# Substitutions in a minibinder for a Fis family regulator

Our target was a Fis family transcriptional regulator from Burkholderiaceae.

Target sequence: MARPLKIRSGRPAMPKAMLLPLSTEHVRRLQLQHHLALAALSSSRGDVEQLACLTGVVHLSYFLRDPNVPDAPDDGLALLQHAEMALDACLARAAQGEAWTLQDDEHAAIARLLIEHDAQLARVRMHRYLDAWERVQRVTAAGARSPLPAAVQGAGQGTIST

Starting binder: MRRKLSFLKILKAIKKKVKAYLKSKNEKKARRFFRMYVYFQMMLTNGFADKVIERMTPEDEKEIEKIAKKADKGEITDEDVEKLRELIRRLLR

This is the structural model for those sequences.
Amino acid sequence: MARPLKIRSGRPAMPKAMLLPLSTEHVRRLQLQHHLALAALSSSRGDVEQLACLTGVVHLSYFLRDPNVPDAPDDGLALLQHAEMALDACLARAAQGEAWTLQDDEHAAIARLLIEHDAQLARVRMHRYLDAWERVQRVTAAGARSPLPAAVQGAGQGTIST
Amino acid sequence: MRRKLSFLKILKAIKKKVKAYLKSKNEKKARRFFRMYVYFQMMLTNGFADKVIERMTPEDEKEIEKIAKKADKGEITDEDVEKLRELIRRLLR
């Protein structure tokens, strides 16, 4: 006699489509969108829309990393922290009335991010992608500025002070 | 679909709030709405909006339409956006 434990979970069965990789067409569309956002911010044709797009890439890329223990200060986490700092600096300048433009070193940081994220998108299954997006949502709902851990003795330390 | 229009109105209003709070130098609210904009923009561009729309009940549609009307008037609040976020979370799970 089967116990009703499976009924108590309350979670609906995952549709089979969610177990598949993102379609090639879907991946290409996302990748194009991300690279166009970077180009717009490099040519002064961007605004908050492109900056938000790339910020989403940073946060999503963080949750799409190796599902094991988050690697401590490896190049992957430092890459993401560097990219987030670049986008935060751009937002801060825009808040002062400056153009929505990435500086050369900031552009380079985002370009490296997009190479990594392009690879993540090429290999991710839909349920992992949705779960990562939901994780970004949960951090935001809890009031956190970012899902990324603060850099040790870095610019990110200021978010903890209050 | 026409229901996607309500999400676009809300997204546009959140974008306006970010720009307005930046101009008025209210960095705390500007960054809060910026984070909300990131979340909802991803939903629309990543294809998840269609799944949300398919699962919406008539009650959900009325709630979203109410928020969209506030968005059109520039009156969207943190509470409105949080209600929308919880609704989307429930519908995707």

All structures and binding effects here were model predictions, and experiments might show something different.

## 1. Binder positions 15 and 35

The candidate containing Lys15 to Ile and Arg35 to Thr was predicted to bind about as tightly as its parent, the starting design, which we kept. Ile15 gave up salt bridges to the target's Asp47 and Glu49, so these seemed dispensable. Thr35 touched target Thr140 instead of Arg145.

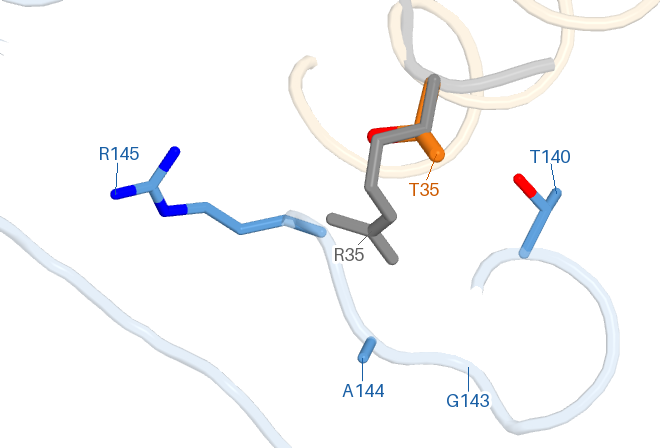
Arg35 to Thr, with the old side chain gray, the new one orange, and target residues including Thr140 and Arg145 blue. The close-ups each come from a single predicted structure, whose polar contacts are dashed; only those that persist from model to model count as bonds in the text.

## 2. Binder positions 35 and 41

Arg35 to Met with Gln41 to Leu likely favored complex formation, and this candidate became the parent. Met35 left the target's positively charged Arg145 for His59 and Thr140. Leu41 traded hydrogen bonds to the target backbone for packing against Glu49, Ala52 and Cys53. Nonpolar side chains may have suited both spots, though neither substitution was tested alone.

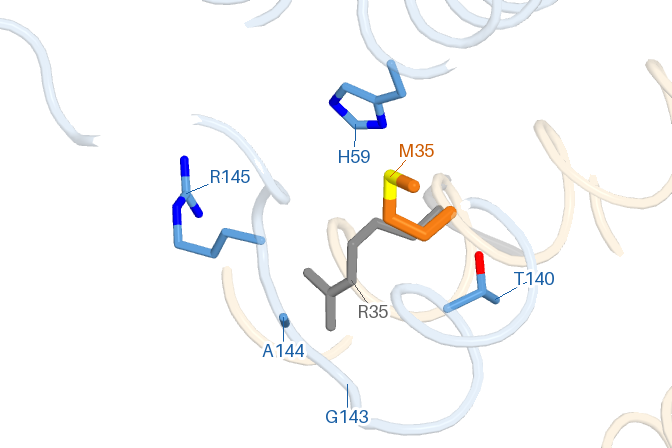
Arg35 to Met, with target His59, Thr140 and Arg145.

## 3. Binder positions 19 and 85

With Lys19 to Trp and Arg85 to Ser applied, binding was presumably maintained, and the parent stayed. Trp19 exchanged a salt bridge to target Asp47 for contact with Ala94, Ala95 and Trp100. Ser85 hydrogen-bonded to target Gln137, where arginine had packed. Lost and gained contacts may have balanced.

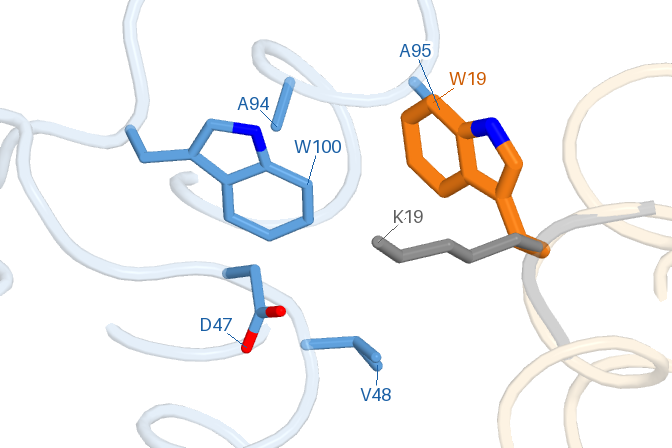
Lys19 to Trp, with target Asp47, Ala95 and Trp100.

## 4. Binder positions 42, 45 and 48

Relative to the parent, Met42 to Ala, Thr45 to Val and Phe48 to Leu weakened the predicted association, so we dropped them. Both smaller side chains still reached target Trp133, but Ala42 lost Gly56 and Leu60, and Leu48 lost Leu130. Position 45 no longer hydrogen-bonded through its backbone to target Arg29. Underfilling this hydrophobic surface was a plausible cause.

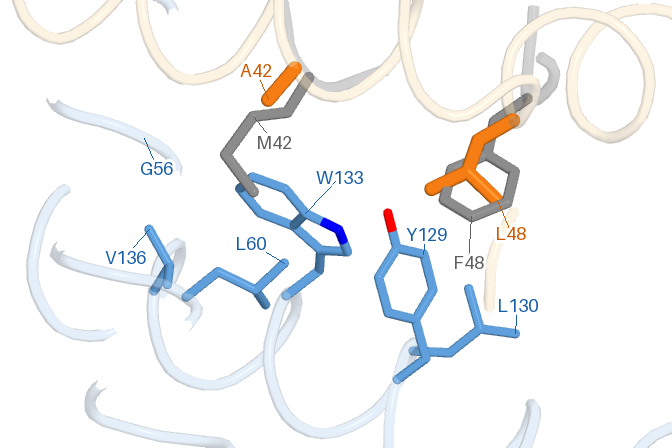
Phe48 to Leu and Met42 to Ala, with target Leu60, Leu130 and Trp133.

## 5. Binder positions 22 and 39

Next came Leu22 to Glu with Tyr39 to Arg, whose computed binding was far weaker than the parent's, and we discarded it. Glu22 lost contact with target Leu91. Arg39 gained hydrogen bonds to target His59 and the Val136 backbone but left Trp133. Placing charges beside nonpolar surfaces may have cost more than those bonds returned.

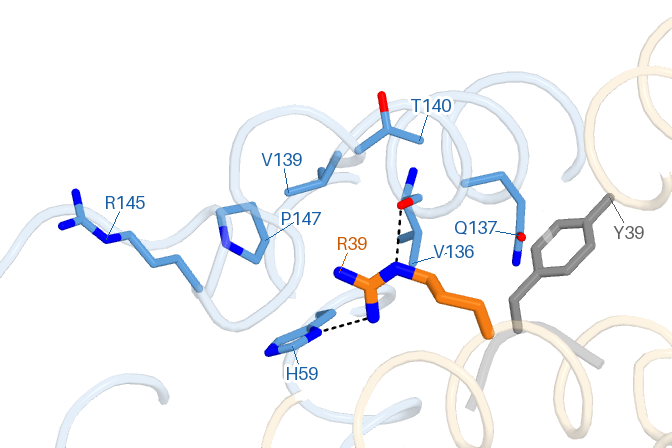
Tyr39 to Arg, with target His59, Val136 and Gln137.

## 6. Binder positions 34, 37 and 92

The short version for Phe34 to Trp, Tyr37 to Asn and Leu92 to Val: likely much worse binding, so no new parent. Both original rings had rested on target Val48, and neither replacement did. Asn37 only grazed target Glu49 and Ala52, while Val92 lost Trp133. Poorer packing at two separate patches probably contributed.

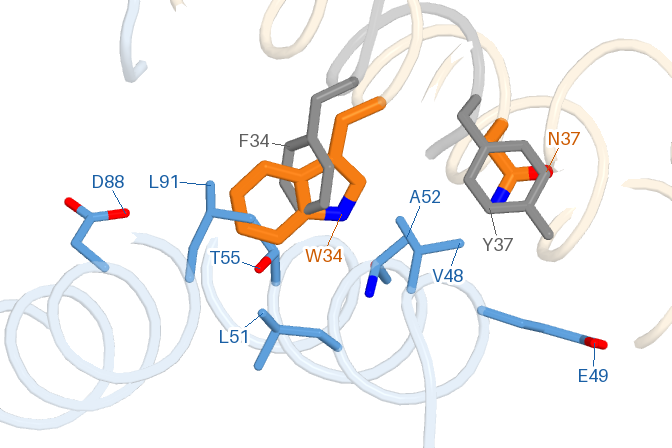
Phe34 to Trp and Tyr37 to Asn, with target Val48, Glu49 and Ala52.

## 7. Binder positions 46, 47 and 85

The sequence containing Asn46 to Arg, Gly47 to Ala and Arg85 to His was predicted to bind far more loosely and was set aside. Arg46 kept a hydrogen bond to target Tyr129 and swapped one to His26 for His34. Ala47, like glycine, hardly met the target, and His85 shifted from target Gln137 to Thr140. These contacts did not explain so large a loss.

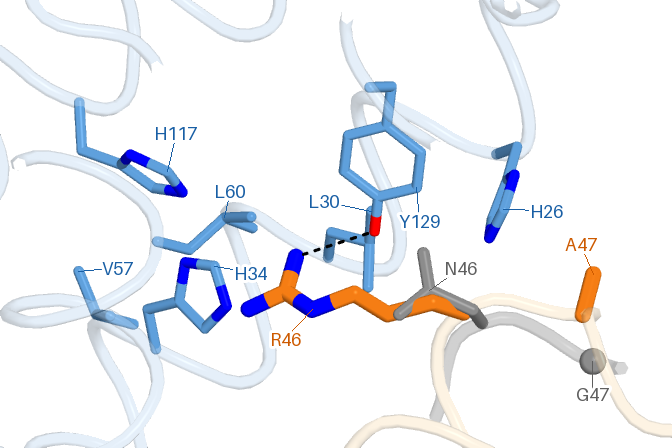
Asn46 to Arg and Gly47 to Ala, with target His26, His34 and Tyr129.

## 8. Binder positions 34, 37 and 85

Phe34 to Ile, Tyr37 to Trp and Arg85 to His likely disfavored complex formation strongly, leaving the parent in place. Ile34 lost target Leu51 and Thr55, and Trp37 lost Ala52, suggesting that shape mattered as well as hydrophobicity. His85 kept arginine's contacts, but having appeared in two large losses, it could not be cleared.

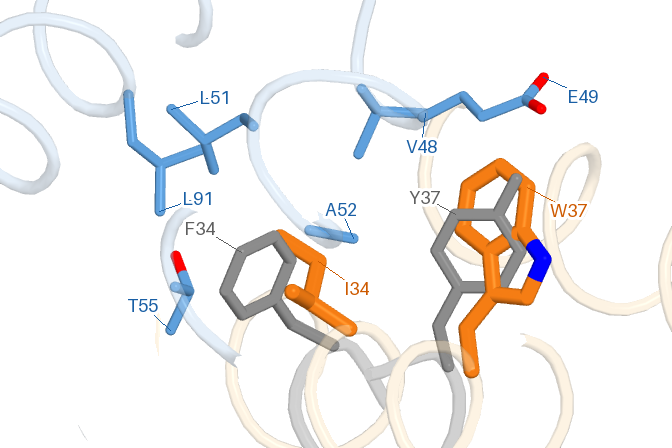
Phe34 to Ile and Tyr37 to Trp, with target Leu51, Ala52 and Thr55.

## 9. Binder positions 19, 31 and 42

With Lys19 to Arg, Arg31 to Trp and Met42 to Trp, binding presumably held steady, and we kept the parent. Arg19 preserved the salt bridge to target Asp47. Trp31 lost one to target Asp88 but shed a like-charge pairing with Arg145. Trp42 left target Gly56 and Leu60 for Tyr129 and Leu130 while retaining Trp133, perhaps compensating as binder Met43 and Phe48 lost that ring.

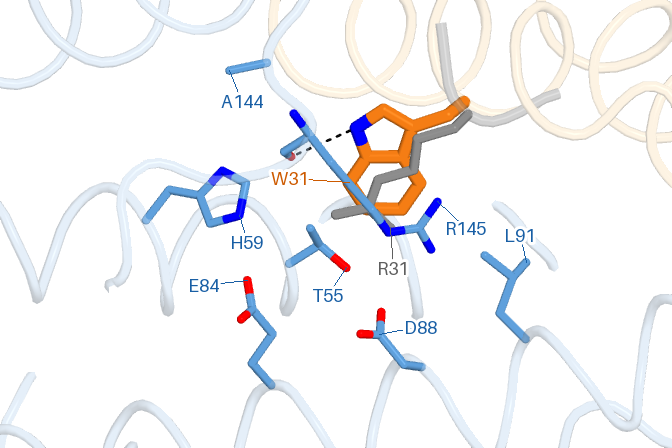
Arg31 to Trp, with target Asp88, Leu91 and Arg145.

## 10. Binder positions 22 and 46

Leu22 to Gly with Asn46 to His did not appreciably alter the predicted association, so the parent remained. His46 still hydrogen-bonded to target Tyr129, losing His26 but touching Leu30. Gly22 surrendered nearly all packing on target Leu91 and Ala95, which argued against that packing alone explaining the fifth candidate's loss.

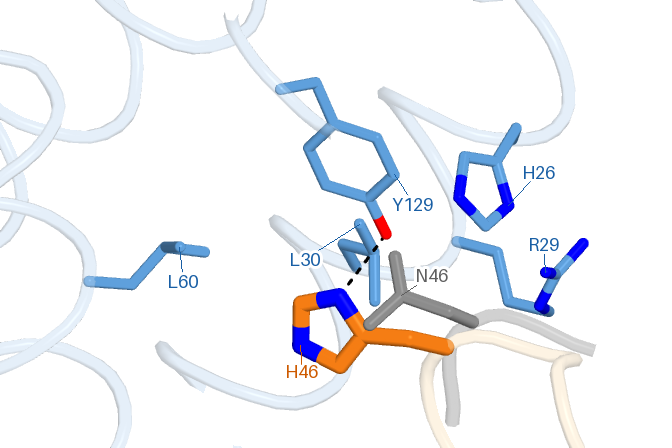
Asn46 to His, with target His26, Leu30 and Tyr129.

## 11. Binder positions 36 and 42

For Met36 to Tyr with Met42 to Leu, computed binding was on par with the parent, which we retained. Tyr36 still lay against target Thr140, and Leu42 reproduced methionine's contacts with target Gly56, Leu60 and Trp133. Position 42 apparently accepted several sizeable hydrophobic side chains.

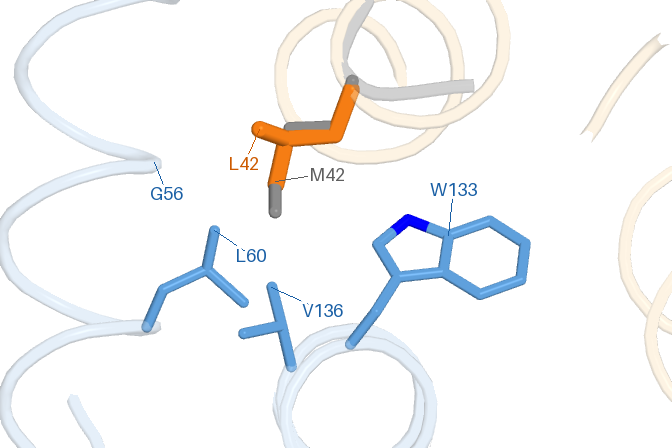
Met42 to Leu, with target Gly56, Leu60 and Trp133.

## 12. Binder positions 36, 51 and 92

In short, Met36 to Phe, Lys51 to Phe and Leu92 to Met likely gave better binding, and all three entered the new parent. Phe36 and Met92 kept their positions' contacts with target Thr140 and Trp133, respectively. Lys51 had lacked a steady partner, whereas Phe51 settled against target Met18, Met126 and Leu130. Covering that nonpolar patch was an attractive explanation, although the substitution was not isolated.

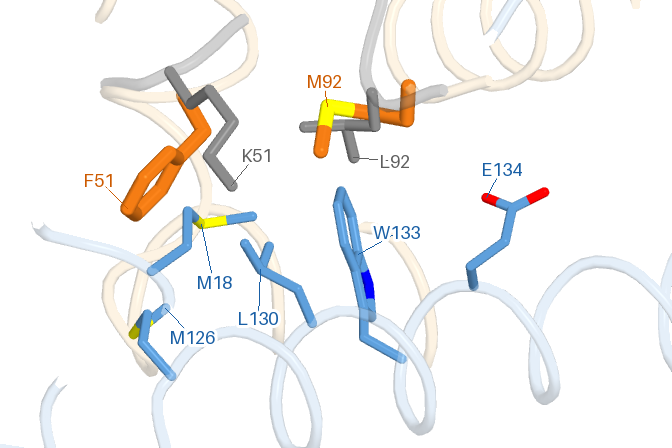
Lys51 to Phe and Leu92 to Met, with target Met18, Met126, Leu130 and Trp133, and the old binder overlaid on the new pose.

## 13. Binder positions 38 and 51

The candidate carrying Val38 to Thr and Phe51 to Tyr was predicted to bind with similar tightness and was not adopted. Thr38, close to valine in shape, stayed on target Ala52 and Thr55. Tyr51 covered the same three target residues as phenylalanine, so both sites seemed to tolerate a hydroxyl.

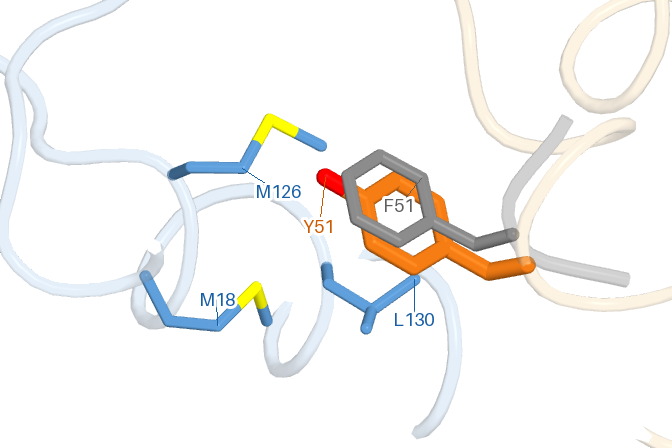
Phe51 to Tyr, with target Met18, Met126 and Leu130.

## 14. Binder positions 19, 48 and 52

Lys19 to Met, Phe48 to Tyr and Val52 to Phe likely made complex formation much less favorable, and we left them behind. Met19 lost the salt bridge to target Asp47, which had seemed expendable earlier. Tyr48 and Phe52 both lost target Trp133, with Phe52 finding no consistent partner. The added bulk may have disturbed the fit around that tryptophan.

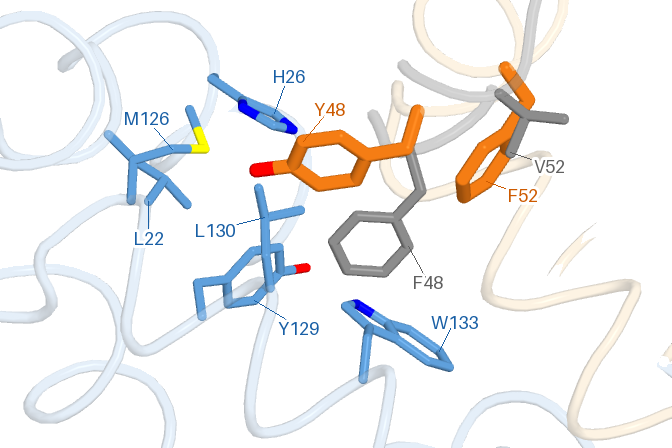
Phe48 to Tyr and Val52 to Phe, with target Tyr129, Leu130 and Trp133.

## 15. Binder positions 47 and 51

With Gly47 to His and Phe51 to Leu applied, binding was presumably reduced, and the parent stood. His47 gained contact with target His26 and a hydrogen bond to Arg29. Leu51, however, lost target Met18 and Met126 and only brushed Leu130. Leucine may have been too short, or the binder's loop may have needed glycine's flexibility.

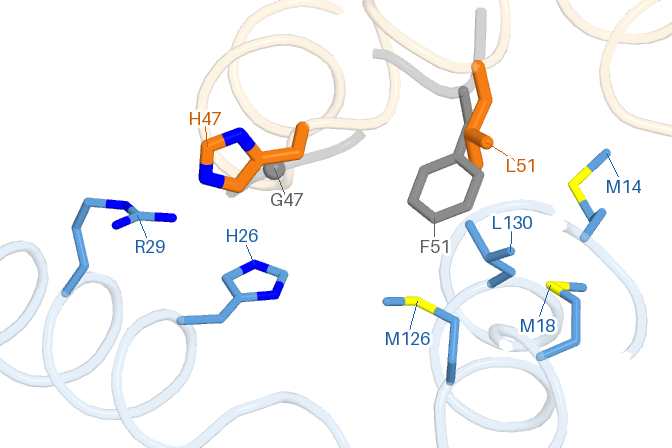
Phe51 to Leu and Gly47 to His, with target Met18, His26, Arg29 and Met126.

## 16. Binder positions 31, 32 and 39

Arg31 to Lys, Arg32 to Tyr and Tyr39 to Leu left the predicted association essentially unchanged and were not carried forward. Lys31 kept the salt bridge to target Asp88, while Tyr32 traded a hydrogen bond to the target's Thr140 backbone for contact with Ala144. Leu39 held target Trp133 and Gln137 and added Val136, suggesting that no ring was required here.

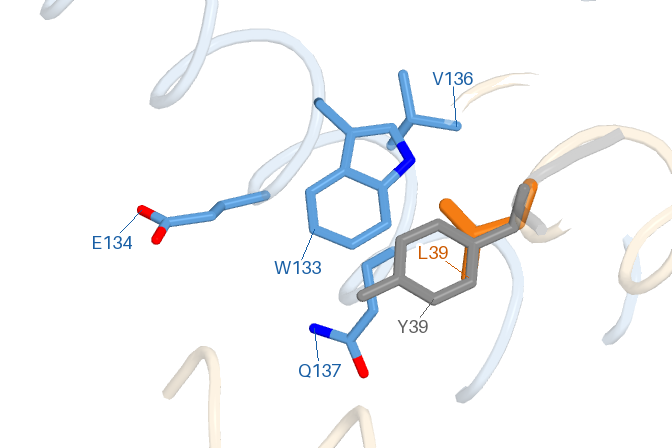
Tyr39 to Leu, with target Trp133, Val136 and Gln137.

## 17. Binder positions 39 and 46

For Tyr39 to Met with Asn46 to Met, modelled binding was weaker than the parent's, so we kept the parent. Met39 preserved tyrosine's contacts. Met46 reached target Leu60 and Trp133 but lost the hydrogen bond to Tyr129. That bond may have mattered, though the seventh candidate had kept it and still fared poorly.

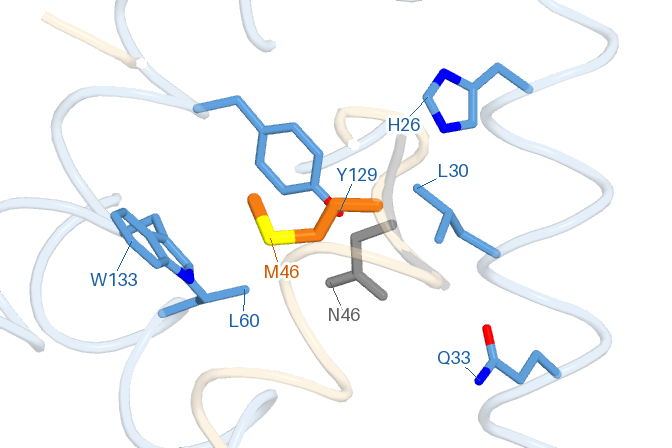
Asn46 to Met, with target Leu60, Tyr129 and Trp133.

## What the predictions favored

The best design was the twelfth candidate, predicted to bind far better than the start, with a confidently modelled interface. It carried Arg35 to Met, Met36 to Phe, Gln41 to Leu, Lys51 to Phe and Leu92 to Met.

Final binder: MRRKLSFLKILKAIKKKVKAYLKSKNEKKARRFFMFYVYFLMMLTNGFADFVIERMTPEDEKEIEKIAKKADKGEITDEDVEKLRELIRRLMR

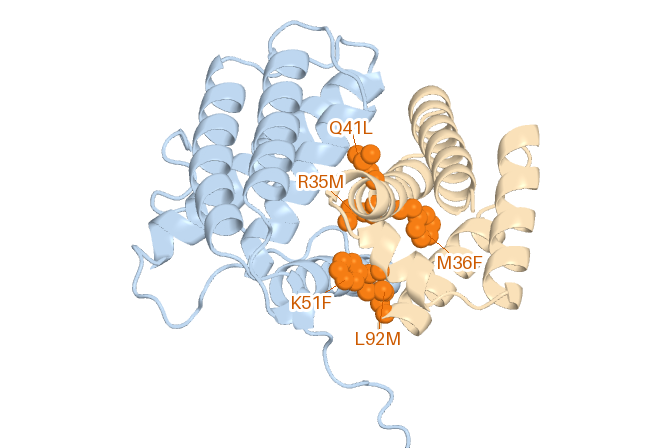
The final complex, with the target pale blue, the binder pale orange and the substituted side chains as orange spheres.

Since substitutions always came in groups, lessons about single positions remained inferences. The predictions favored well-fitted nonpolar packing in three places. Around target Val48, Ala52 and Thr55, they favored the binder's Phe34, Tyr37 and Leu41, with a compact side chain at 38. Around target Trp133, they favored Tyr or Leu at 39, a sizeable hydrophobe at 42, and Phe48, Val52 and Met92. Against target Met18, Met126 and Leu130, they favored an aromatic ring at 51.

Nearby, the preferred binder had Met35 against target His59, Asn or His at 46 bonding to target Tyr129, and glycine at 47. Individual salt bridges from binder positions 15, 19 and 31 looked negotiable. The changes to avoid were those seen in candidates predicted to bind worse, chiefly reshaping the rings at 34, 37 or 48, shrinking 42 to alanine, enlarging 47 or 52, and introducing charge at 22, 39 or 46.